Biochemist: What catches my eye on this target is a threonine in the middle of a greasy helical groove, a polar spot within reach of both binder helices. The protein is a transmembrane protein from Mucoromycotina, and the stretch shown may be one domain of it.
Target sequence: MLVLRRFLSTAKKEATIYQGPLANVAKKLKLFSITSLGLGTSISPLVFMIDVPVPMVAKTALVGAAIATSAASTGLIQWVMSPYVTKITQTQPDQITLHTLNLLAKEHQTTVPVSALAPSTRIFTTWMVTDPEAAKAFVAGRPAKPKSLFYIHPELCEEESEIKTIVDKVGVGQGF
Starting binder sequence: MGEREKETLKEIKEFVEPLMKIQEAMEKVVAYFKSRSDGDPAIIEVIEAYIANFEEEMALLLEFLDKMEEIIDRKEQ

Structural biologist: That threonine is the target's T69. The starting binder's I22, Y50 and F54 all meet it, and Y50 also hydrogen-bonds to it. Around it lie residues such as L39, I43, L62 and A66. Bear in mind that the structures, like every change in binding, are predicted, not measured.

Biochemist: Start there, then. Y50, on helix 2, packs against the target's S36, L39, G40, I43, A66 and S70, and hydrogen-bonds to T69 and to the backbone of A66 and S70. L9, on helix 1, packs on F124. Does Y50->F with L9->I reduce the binder's affinity for the target?

Structural biologist: No, the pair is predicted to raise it, and both swaps enter the parent sequence. F50 loses the hydrogen bonds but keeps all the packing, and I9 stays on F124. Perhaps a purely greasy ring suits this pocket better than one with a hydroxyl, though the trial can't separate the two swaps.

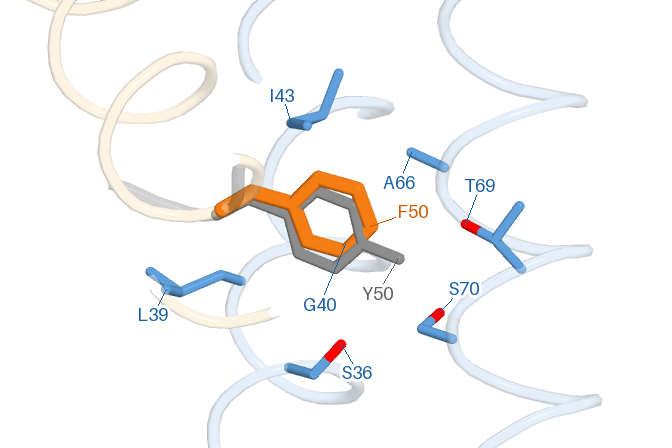
Close-up of Y50->F, with the old side chain gray, the new one orange and the target's S36, L39, G40, I43, A66, T69 and S70 blue. In every panel, a dashed line is a polar contact in that particular model; a bond that most other predictions lack is treated as absent in the text.

Biochemist: Next, both ends of helix 2. I43 packs on the target's L46 and V47, and K75 lies against E155. Do I43->A and K75->R help or hurt?

Structural biologist: Neither, by prediction, so the parent sequence stays. A43 touches L46 and I50, while R75 forms a salt bridge with E155 and a hydrogen bond to Y151. The smaller greasy contact and the added polar ones may offset each other.

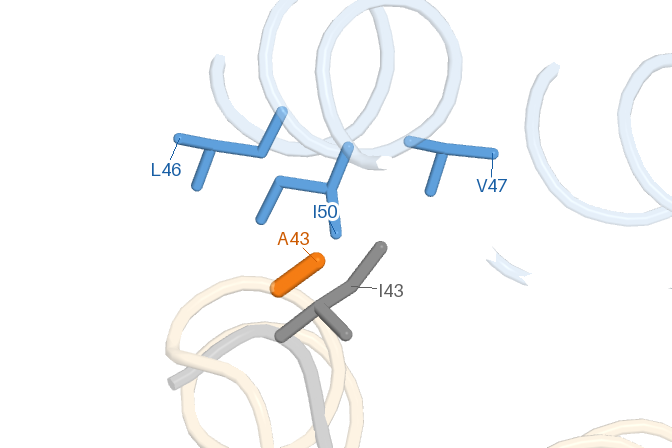
Close-up of I43->A, with the target's L46, V47 and I50.

Biochemist: Now two helix 1 isoleucines: I12 sits on the target's L76, and I22 on A65 and T69. Good or bad for binding: I12->V with I22->L?

Structural biologist: Bad, the model expects, so neither is kept. V12 still meets L76, but L22 keeps only T69, and the binder's E5 loses I123 and F124. Valine's smaller size may cost some packing; the share owed to each swap is unknown.

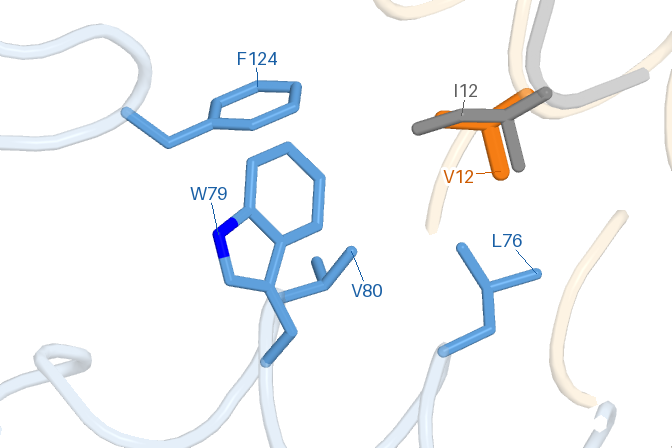
Close-up of I12->V, with the target's L76, W79, V80 and F124.

Biochemist: E57, on helix 2, is an acid in greasy company. It packs on the target's F32, S33 and I77 and hydrogen-bonds to S36 and S73. Further along, I71 packs on L22 and H153. Does E57->A with I71->V reduce the binder's affinity for the target?

Structural biologist: Yes, and the predicted drop is large. The parent sequence stands. A57 only grazes L29, F32 and I77, and V71 moves to E155. The likely reason is that alanine can't hydrogen-bond to the two serines, though I71->V may contribute.

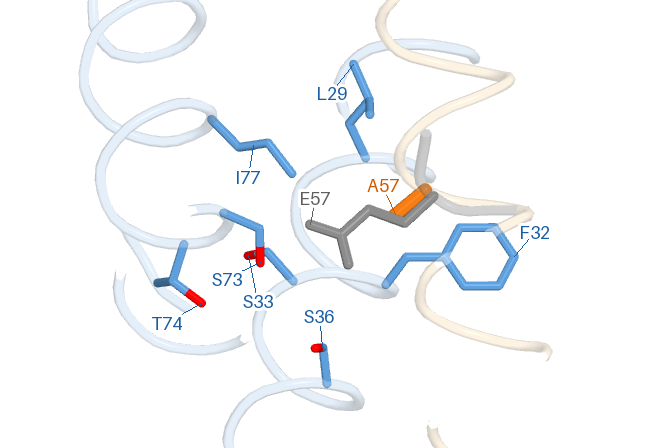
Close-up of E57->A, with the target's L29, F32, S33, S36, S73, T74 and I77.

Biochemist: M68, on helix 2, packs on the target's F124, Y151 and H153. D40, in the loop between helices, just brushes I50. Do M68->W and D40->K help or hurt?

Structural biologist: Neither; predicted binding is about level, and the parent sequence is unchanged. W68 adds L22, V80 and Y84, plus a hydrogen bond to Y151, while K40 touches nothing steadily. The contacts don't explain why that extra reach brings no gain.

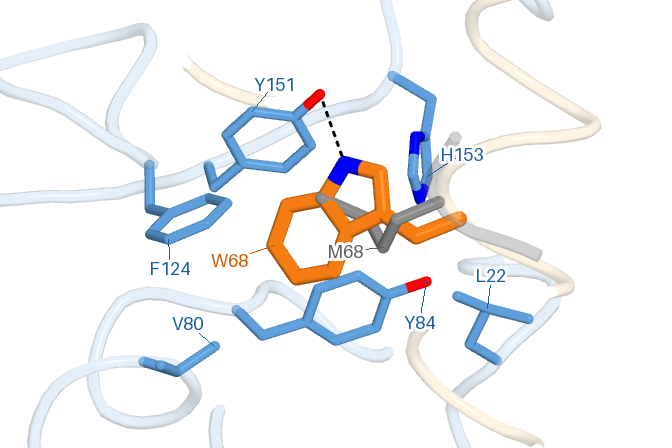
Close-up of M68->W, with the target's L22, V80, Y84, F124, Y151 and H153.

Biochemist: Three swaps now. On helix 1, E5 packs on the target's I123 and F124, and Y32 on V54, P55 and A58. On helix 2, I47 packs on I43 and L62. Good or bad for binding: E5->D, Y32->F and I47->M?

Structural biologist: Neither good nor bad, according to the predictions, so none is adopted. D5 stays on F124 and hydrogen-bonds to its backbone, F32 keeps all its contacts, and M47 keeps L62. Each swap preserves the side chain's general character, which may be why little changes.

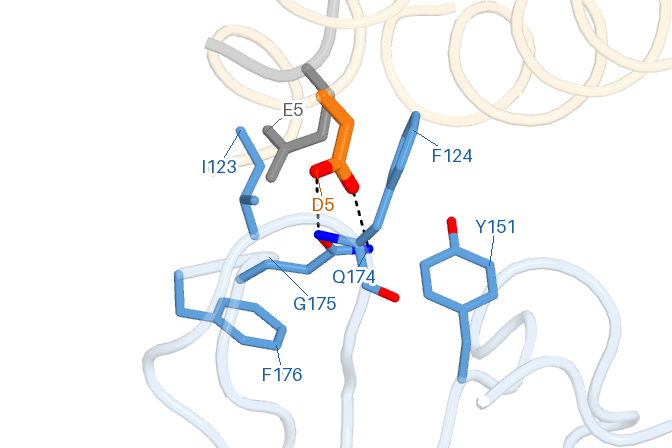
Close-up of E5->D, with the target's I123, F124, Y151, Q174, G175 and F176.

Biochemist: On helix 1, L19 packs on the target's T69, and F33 on V52, V54, K59 and L62. On helix 2, E56 packs on F32. Does the trio L19->A, F33->Y and E56->Q reduce the binder's affinity for the target?

Structural biologist: No, it is predicted to leave it roughly as is, and the parent sequence carries on. A19 hardly reaches T69, Y33 shifts to I50, and Q56 stays on F32. Why the lost contacts cost so little isn't clear from the model.

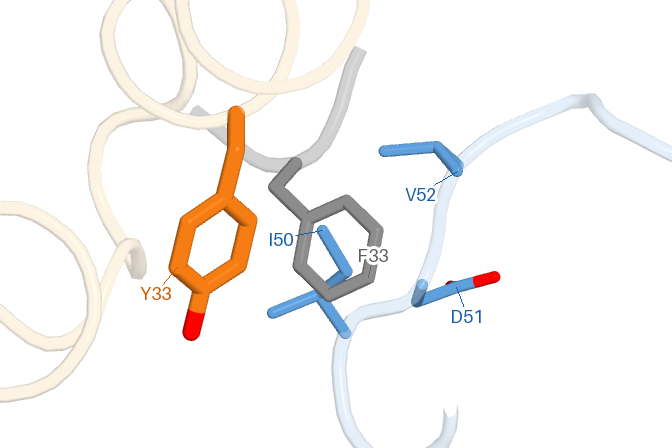
Close-up of F33->Y, with the old binder laid onto the new pose and the target's I50, D51 and V52.

Biochemist: F64, on helix 2, packs on the target's L22, V25, M81 and Y84. E5 still covers I123 and F124, and I71 covers L22 and H153. Do F64->L, E5->S and I71->K help or hurt?

Structural biologist: They hurt, and badly, in the prediction; all three are dropped. L64 loses only Y84. S5 turns to F176, packing on it and hydrogen-bonding to its backbone, and K71 keeps H153 but not L22. A charge replacing grease beside L22 may be part of the cost, but the trial can't apportion it.

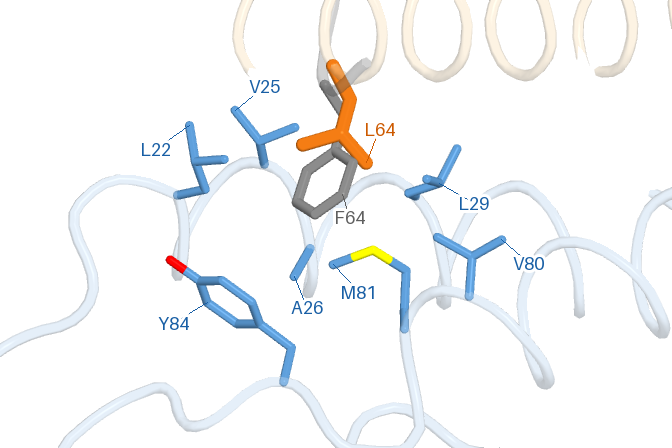
Close-up of F64->L, with the target's L22, V25, A26, L29, V80, M81 and Y84.

Biochemist: Back to E57, with its packing on F32, S33 and I77 and its hydrogen bonds to S36 and S73. One turn on, L60 packs on the target's K28, L29 and F32. Good or bad for binding: E57->P with L60->E?

Structural biologist: Bad, with a large predicted loss, so the parent sequence holds. P57 keeps only F32. E60 gains a salt bridge with K28 but gives up L29. Proline also tends to disrupt a helix, a plausible reason, though L60->E could share the blame.

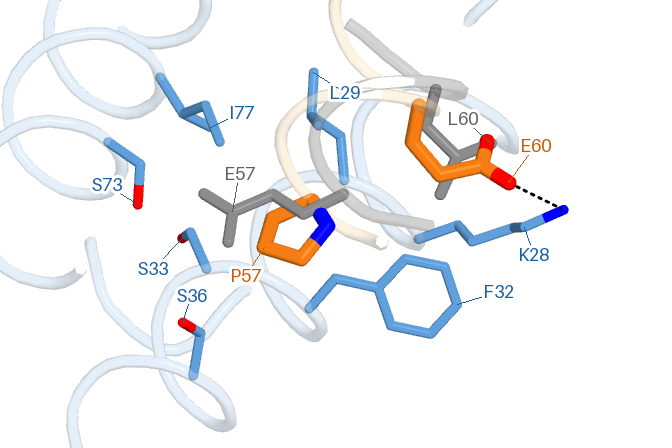
Close-up of E57->P and L60->E, with the target's K28, L29, F32, S33, S36, S73 and I77.

Biochemist: F50, now part of the parent sequence, packs on S36, L39, G40, I43, A66 and S70. M68 still packs on F124, Y151 and H153. Does F50->E with M68->S reduce the binder's affinity for the target?

Structural biologist: Yes, by a wide predicted margin, and neither is kept. E50 hydrogen-bonds to S36 but loses G40, A66 and S70, while S68 scarcely meets L22 and H153. A charge in this greasy pocket is probably costly, and the shrunken residue 68 may add to it.

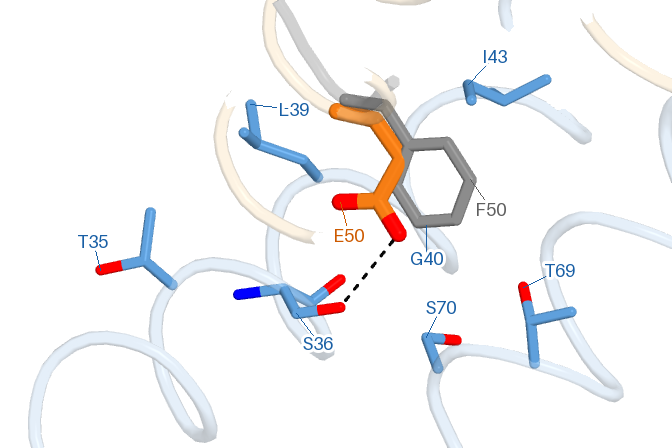
Close-up of F50->E, with the target's T35, S36, L39, G40, I43, T69 and S70.

Biochemist: L61, on helix 2, packs on the target's L29. E5 again covers I123 and F124, and M68 covers F124, Y151 and H153. Do L61->Y, E5->S and M68->V help or hurt?

Structural biologist: They hurt, on the computed ranking, so the parent sequence remains. Y61 reaches L29, L76, I77, V80 and M81, yet S5 only hydrogen-bonds to the backbone of G175, and V68 keeps just F124. The smaller side chains at 5 and 68 may give up more than Y61 gains.

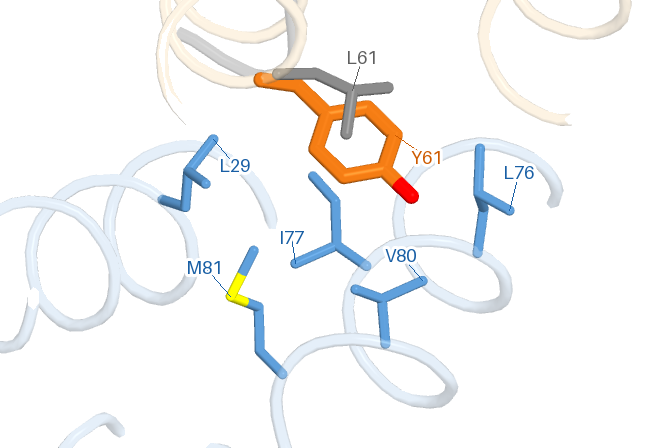
Close-up of L61->Y, with the target's L29, L76, I77, V80 and M81.

Biochemist: L60 packs on K28, L29 and F32, and K75 on E155. Good or bad for binding: L60->V with K75->R?

Structural biologist: Neither good nor bad, as predicted, and the parent sequence stays put. V60 holds the same three residues, likely because it is still greasy. R75 forms a salt bridge with E155 and also packs on F176.

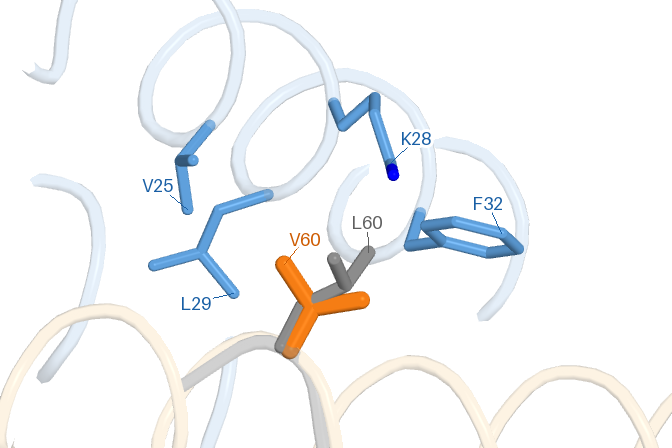
Close-up of L60->V, with the target's V25, K28, L29 and F32.

Biochemist: Three tyrosines on helix 1. R4 grazes the target's I123, I22 packs on A65 and T69, and F33 on V52, V54, K59 and L62. Does the set R4->Y, I22->Y and F33->Y reduce the binder's affinity for the target?

Structural biologist: Yes, it is predicted to reduce it, so none goes forward. Y4 packs on I123, but Y22 loses A65 and Y33 keeps only V52. Tyrosine's bulk may suit position 22 poorly. F33->Y also appeared in a level trial, so it may not be the main cause.

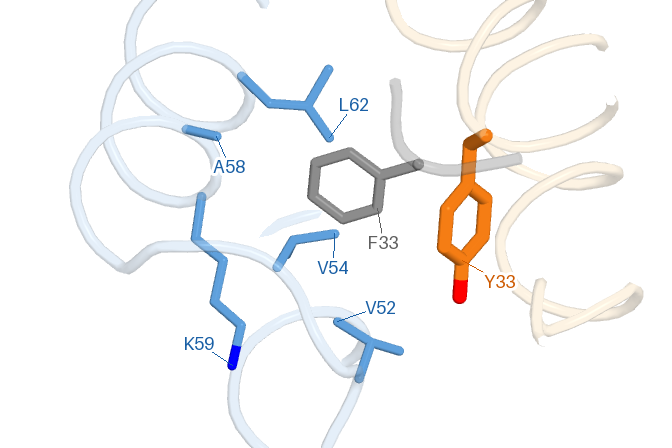
Close-up of F33->Y, with the target's V52, V54, A58, K59 and L62.

Biochemist: F33 has those same four contacts, F64 packs on L22, V25, M81 and Y84, and E63, beside it, barely meets V25. Do F33->H, E63->D and F64->D help or hurt?

Structural biologist: They hurt severely in the prediction, and the parent sequence is kept. H33 just grazes V54, D63 has no steady contact, and D64 meets V25, L29 and M81. An acid among those greasy side chains is a likely problem, as is the lost packing at 33.

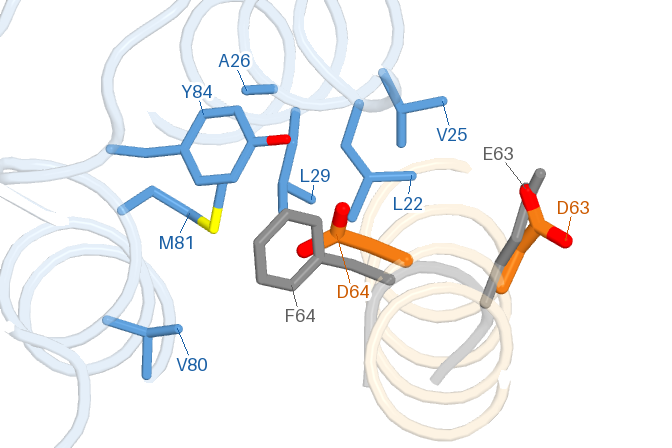
Close-up of F64->D and E63->D, with the target's L22, V25, A26, L29, V80, M81 and Y84.

Biochemist: F64 again, with L19, which packs on T69. Good or bad for binding: F64->L with L19->E?

Structural biologist: Neither, the model suggests, so the parent sequence is unchanged. L64 packs on V25, A26 and M81, and E19 stays on T69. Leucine is still greasy, which may be enough at 64.

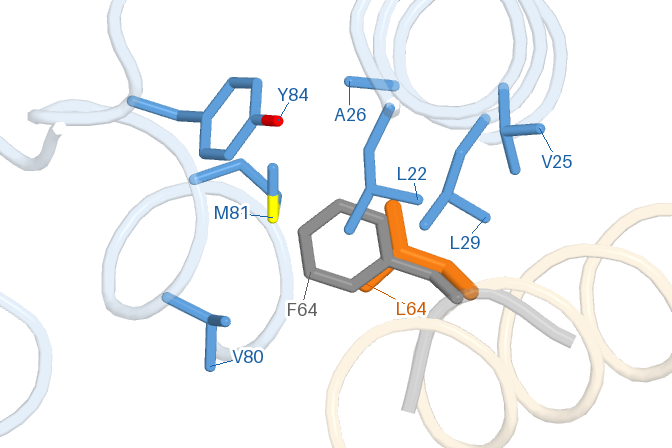
Close-up of F64->L, with the target's L22, V25, A26, L29, V80, M81 and Y84.

Biochemist: I22 packs on A65 and T69, V29, also on helix 1, on L62, and L61 on L29. Does I22->R with V29->I and L61->M reduce the binder's affinity for the target?

Structural biologist: Yes, a reduction is predicted, and all three are set aside. R22 loses A65, I29 stays on L62, and M61 adds L76 to L29. A charge in place of grease at 22 is the likeliest reason, though it isn't isolated.

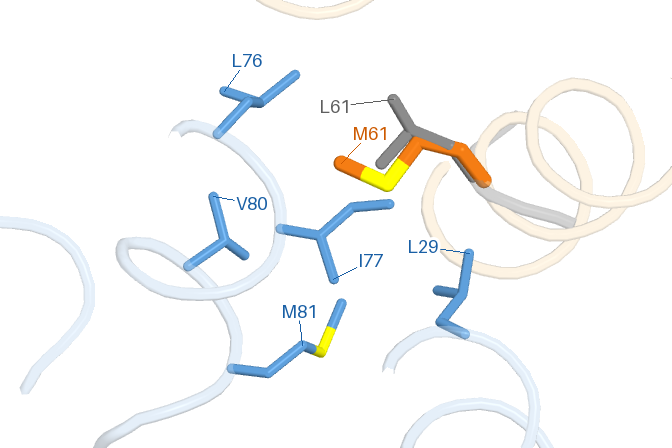
Close-up of L61->M, with the target's L29, L76, I77, V80 and M81.

Biochemist: On helix 2, I47 packs on I43 and L62, M68 on F124, Y151 and H153, and K75 on E155. Do I47->S, M68->L and K75->R help or hurt?

Structural biologist: They help, by prediction, and all three join the parent sequence. S47 barely meets I43 and L62, L68 trades H153 for L22, and R75 adds a salt bridge with E155. K75->R was in two level trials, so it probably isn't the whole story, but the gain can't be divided further.

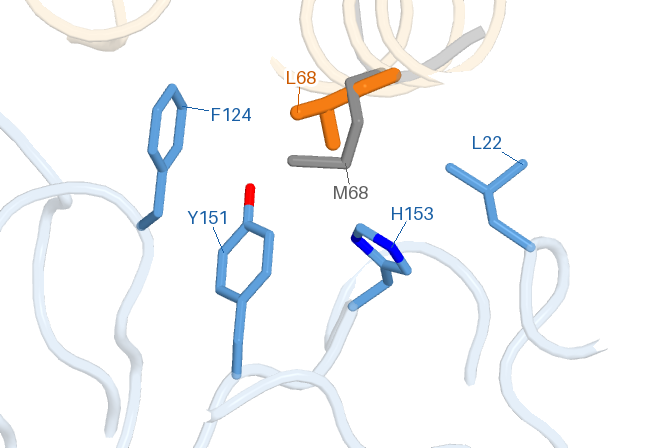
Close-up of M68->L, with the target's L22, F124, Y151 and H153.

Biochemist: From that parent sequence, R4 packs on I123, S47 barely meets I43 and L62, and E57 keeps its packing on F32, S33 and I77 and its hydrogen bonds to S36 and S73. Good or bad for binding: R4->F, S47->Q and E57->D?

Structural biologist: Bad, on the predictions, so the parent sequence stands. F4 only skims I123, and Q47 packs on I43 and L62. D57 loses I77, S36 and S73, hydrogen-bonding instead to the backbone of S33. Aspartate is shorter, which may explain the lost reach.

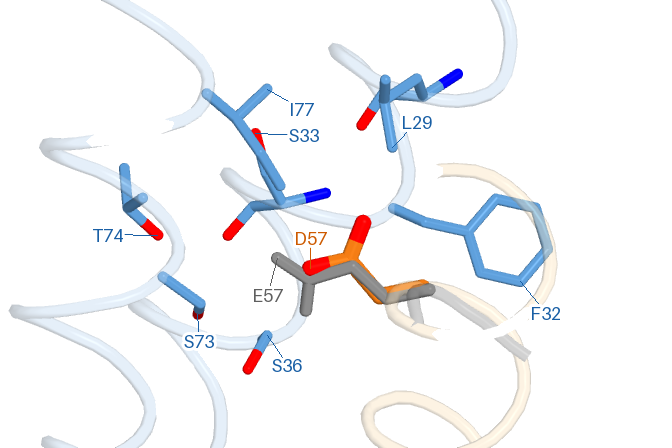
Close-up of E57->D, with the target's L29, F32, S33, S36, S73, T74 and I77.

Biochemist: So which design comes out on top?

Structural biologist: The parent sequence carrying L9->I, I47->S, Y50->F, M68->L and K75->R, predicted to bind far better than the start.
Final binder sequence: MGEREKETIKEIKEFVEPLMKIQEAMEKVVAYFKSRSDGDPAIIEVSEAFIANFEEEMALLLEFLDKLEEIIDRREQ

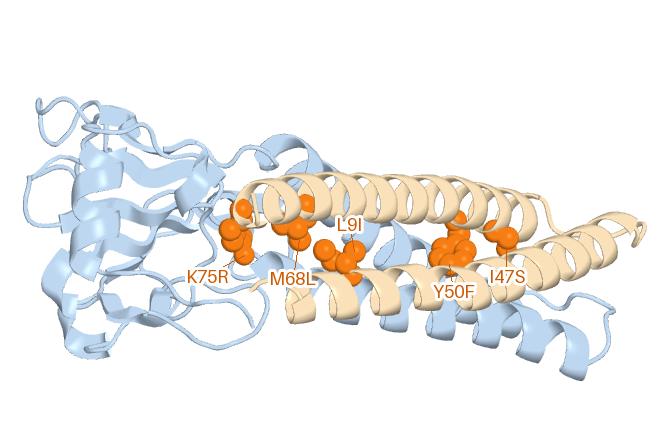
The whole final complex, target pale blue and binder pale orange, with the side chains that differ from the start as orange spheres.

Biochemist: What does this target want from a binder?

Structural biologist: The predictions favor a greasy face with a few well-placed polar groups. Position 50 wants an aromatic, with phenylalanine preferred, and not a charge. Position 64 wants grease: leucine can pass, but aspartate came with a heavy loss. Position 60 accepts leucine or valine.

E57 looks worth keeping for its reach to S36 and S73, since alanine, proline and aspartate all came in losing sets. I22 likewise: leucine, tyrosine and arginine each came with a loss. At 68, leucine, methionine or tryptophan seems safer than valine or serine. At 5, an acid looks safer than serine, and at 75 a positive charge suits E155.

Positions 19 and 47 look more forgiving, though glutamine at 47 came in a losing set. Most of these swaps were made in company, so treat the single-residue lessons as leads, not proofs.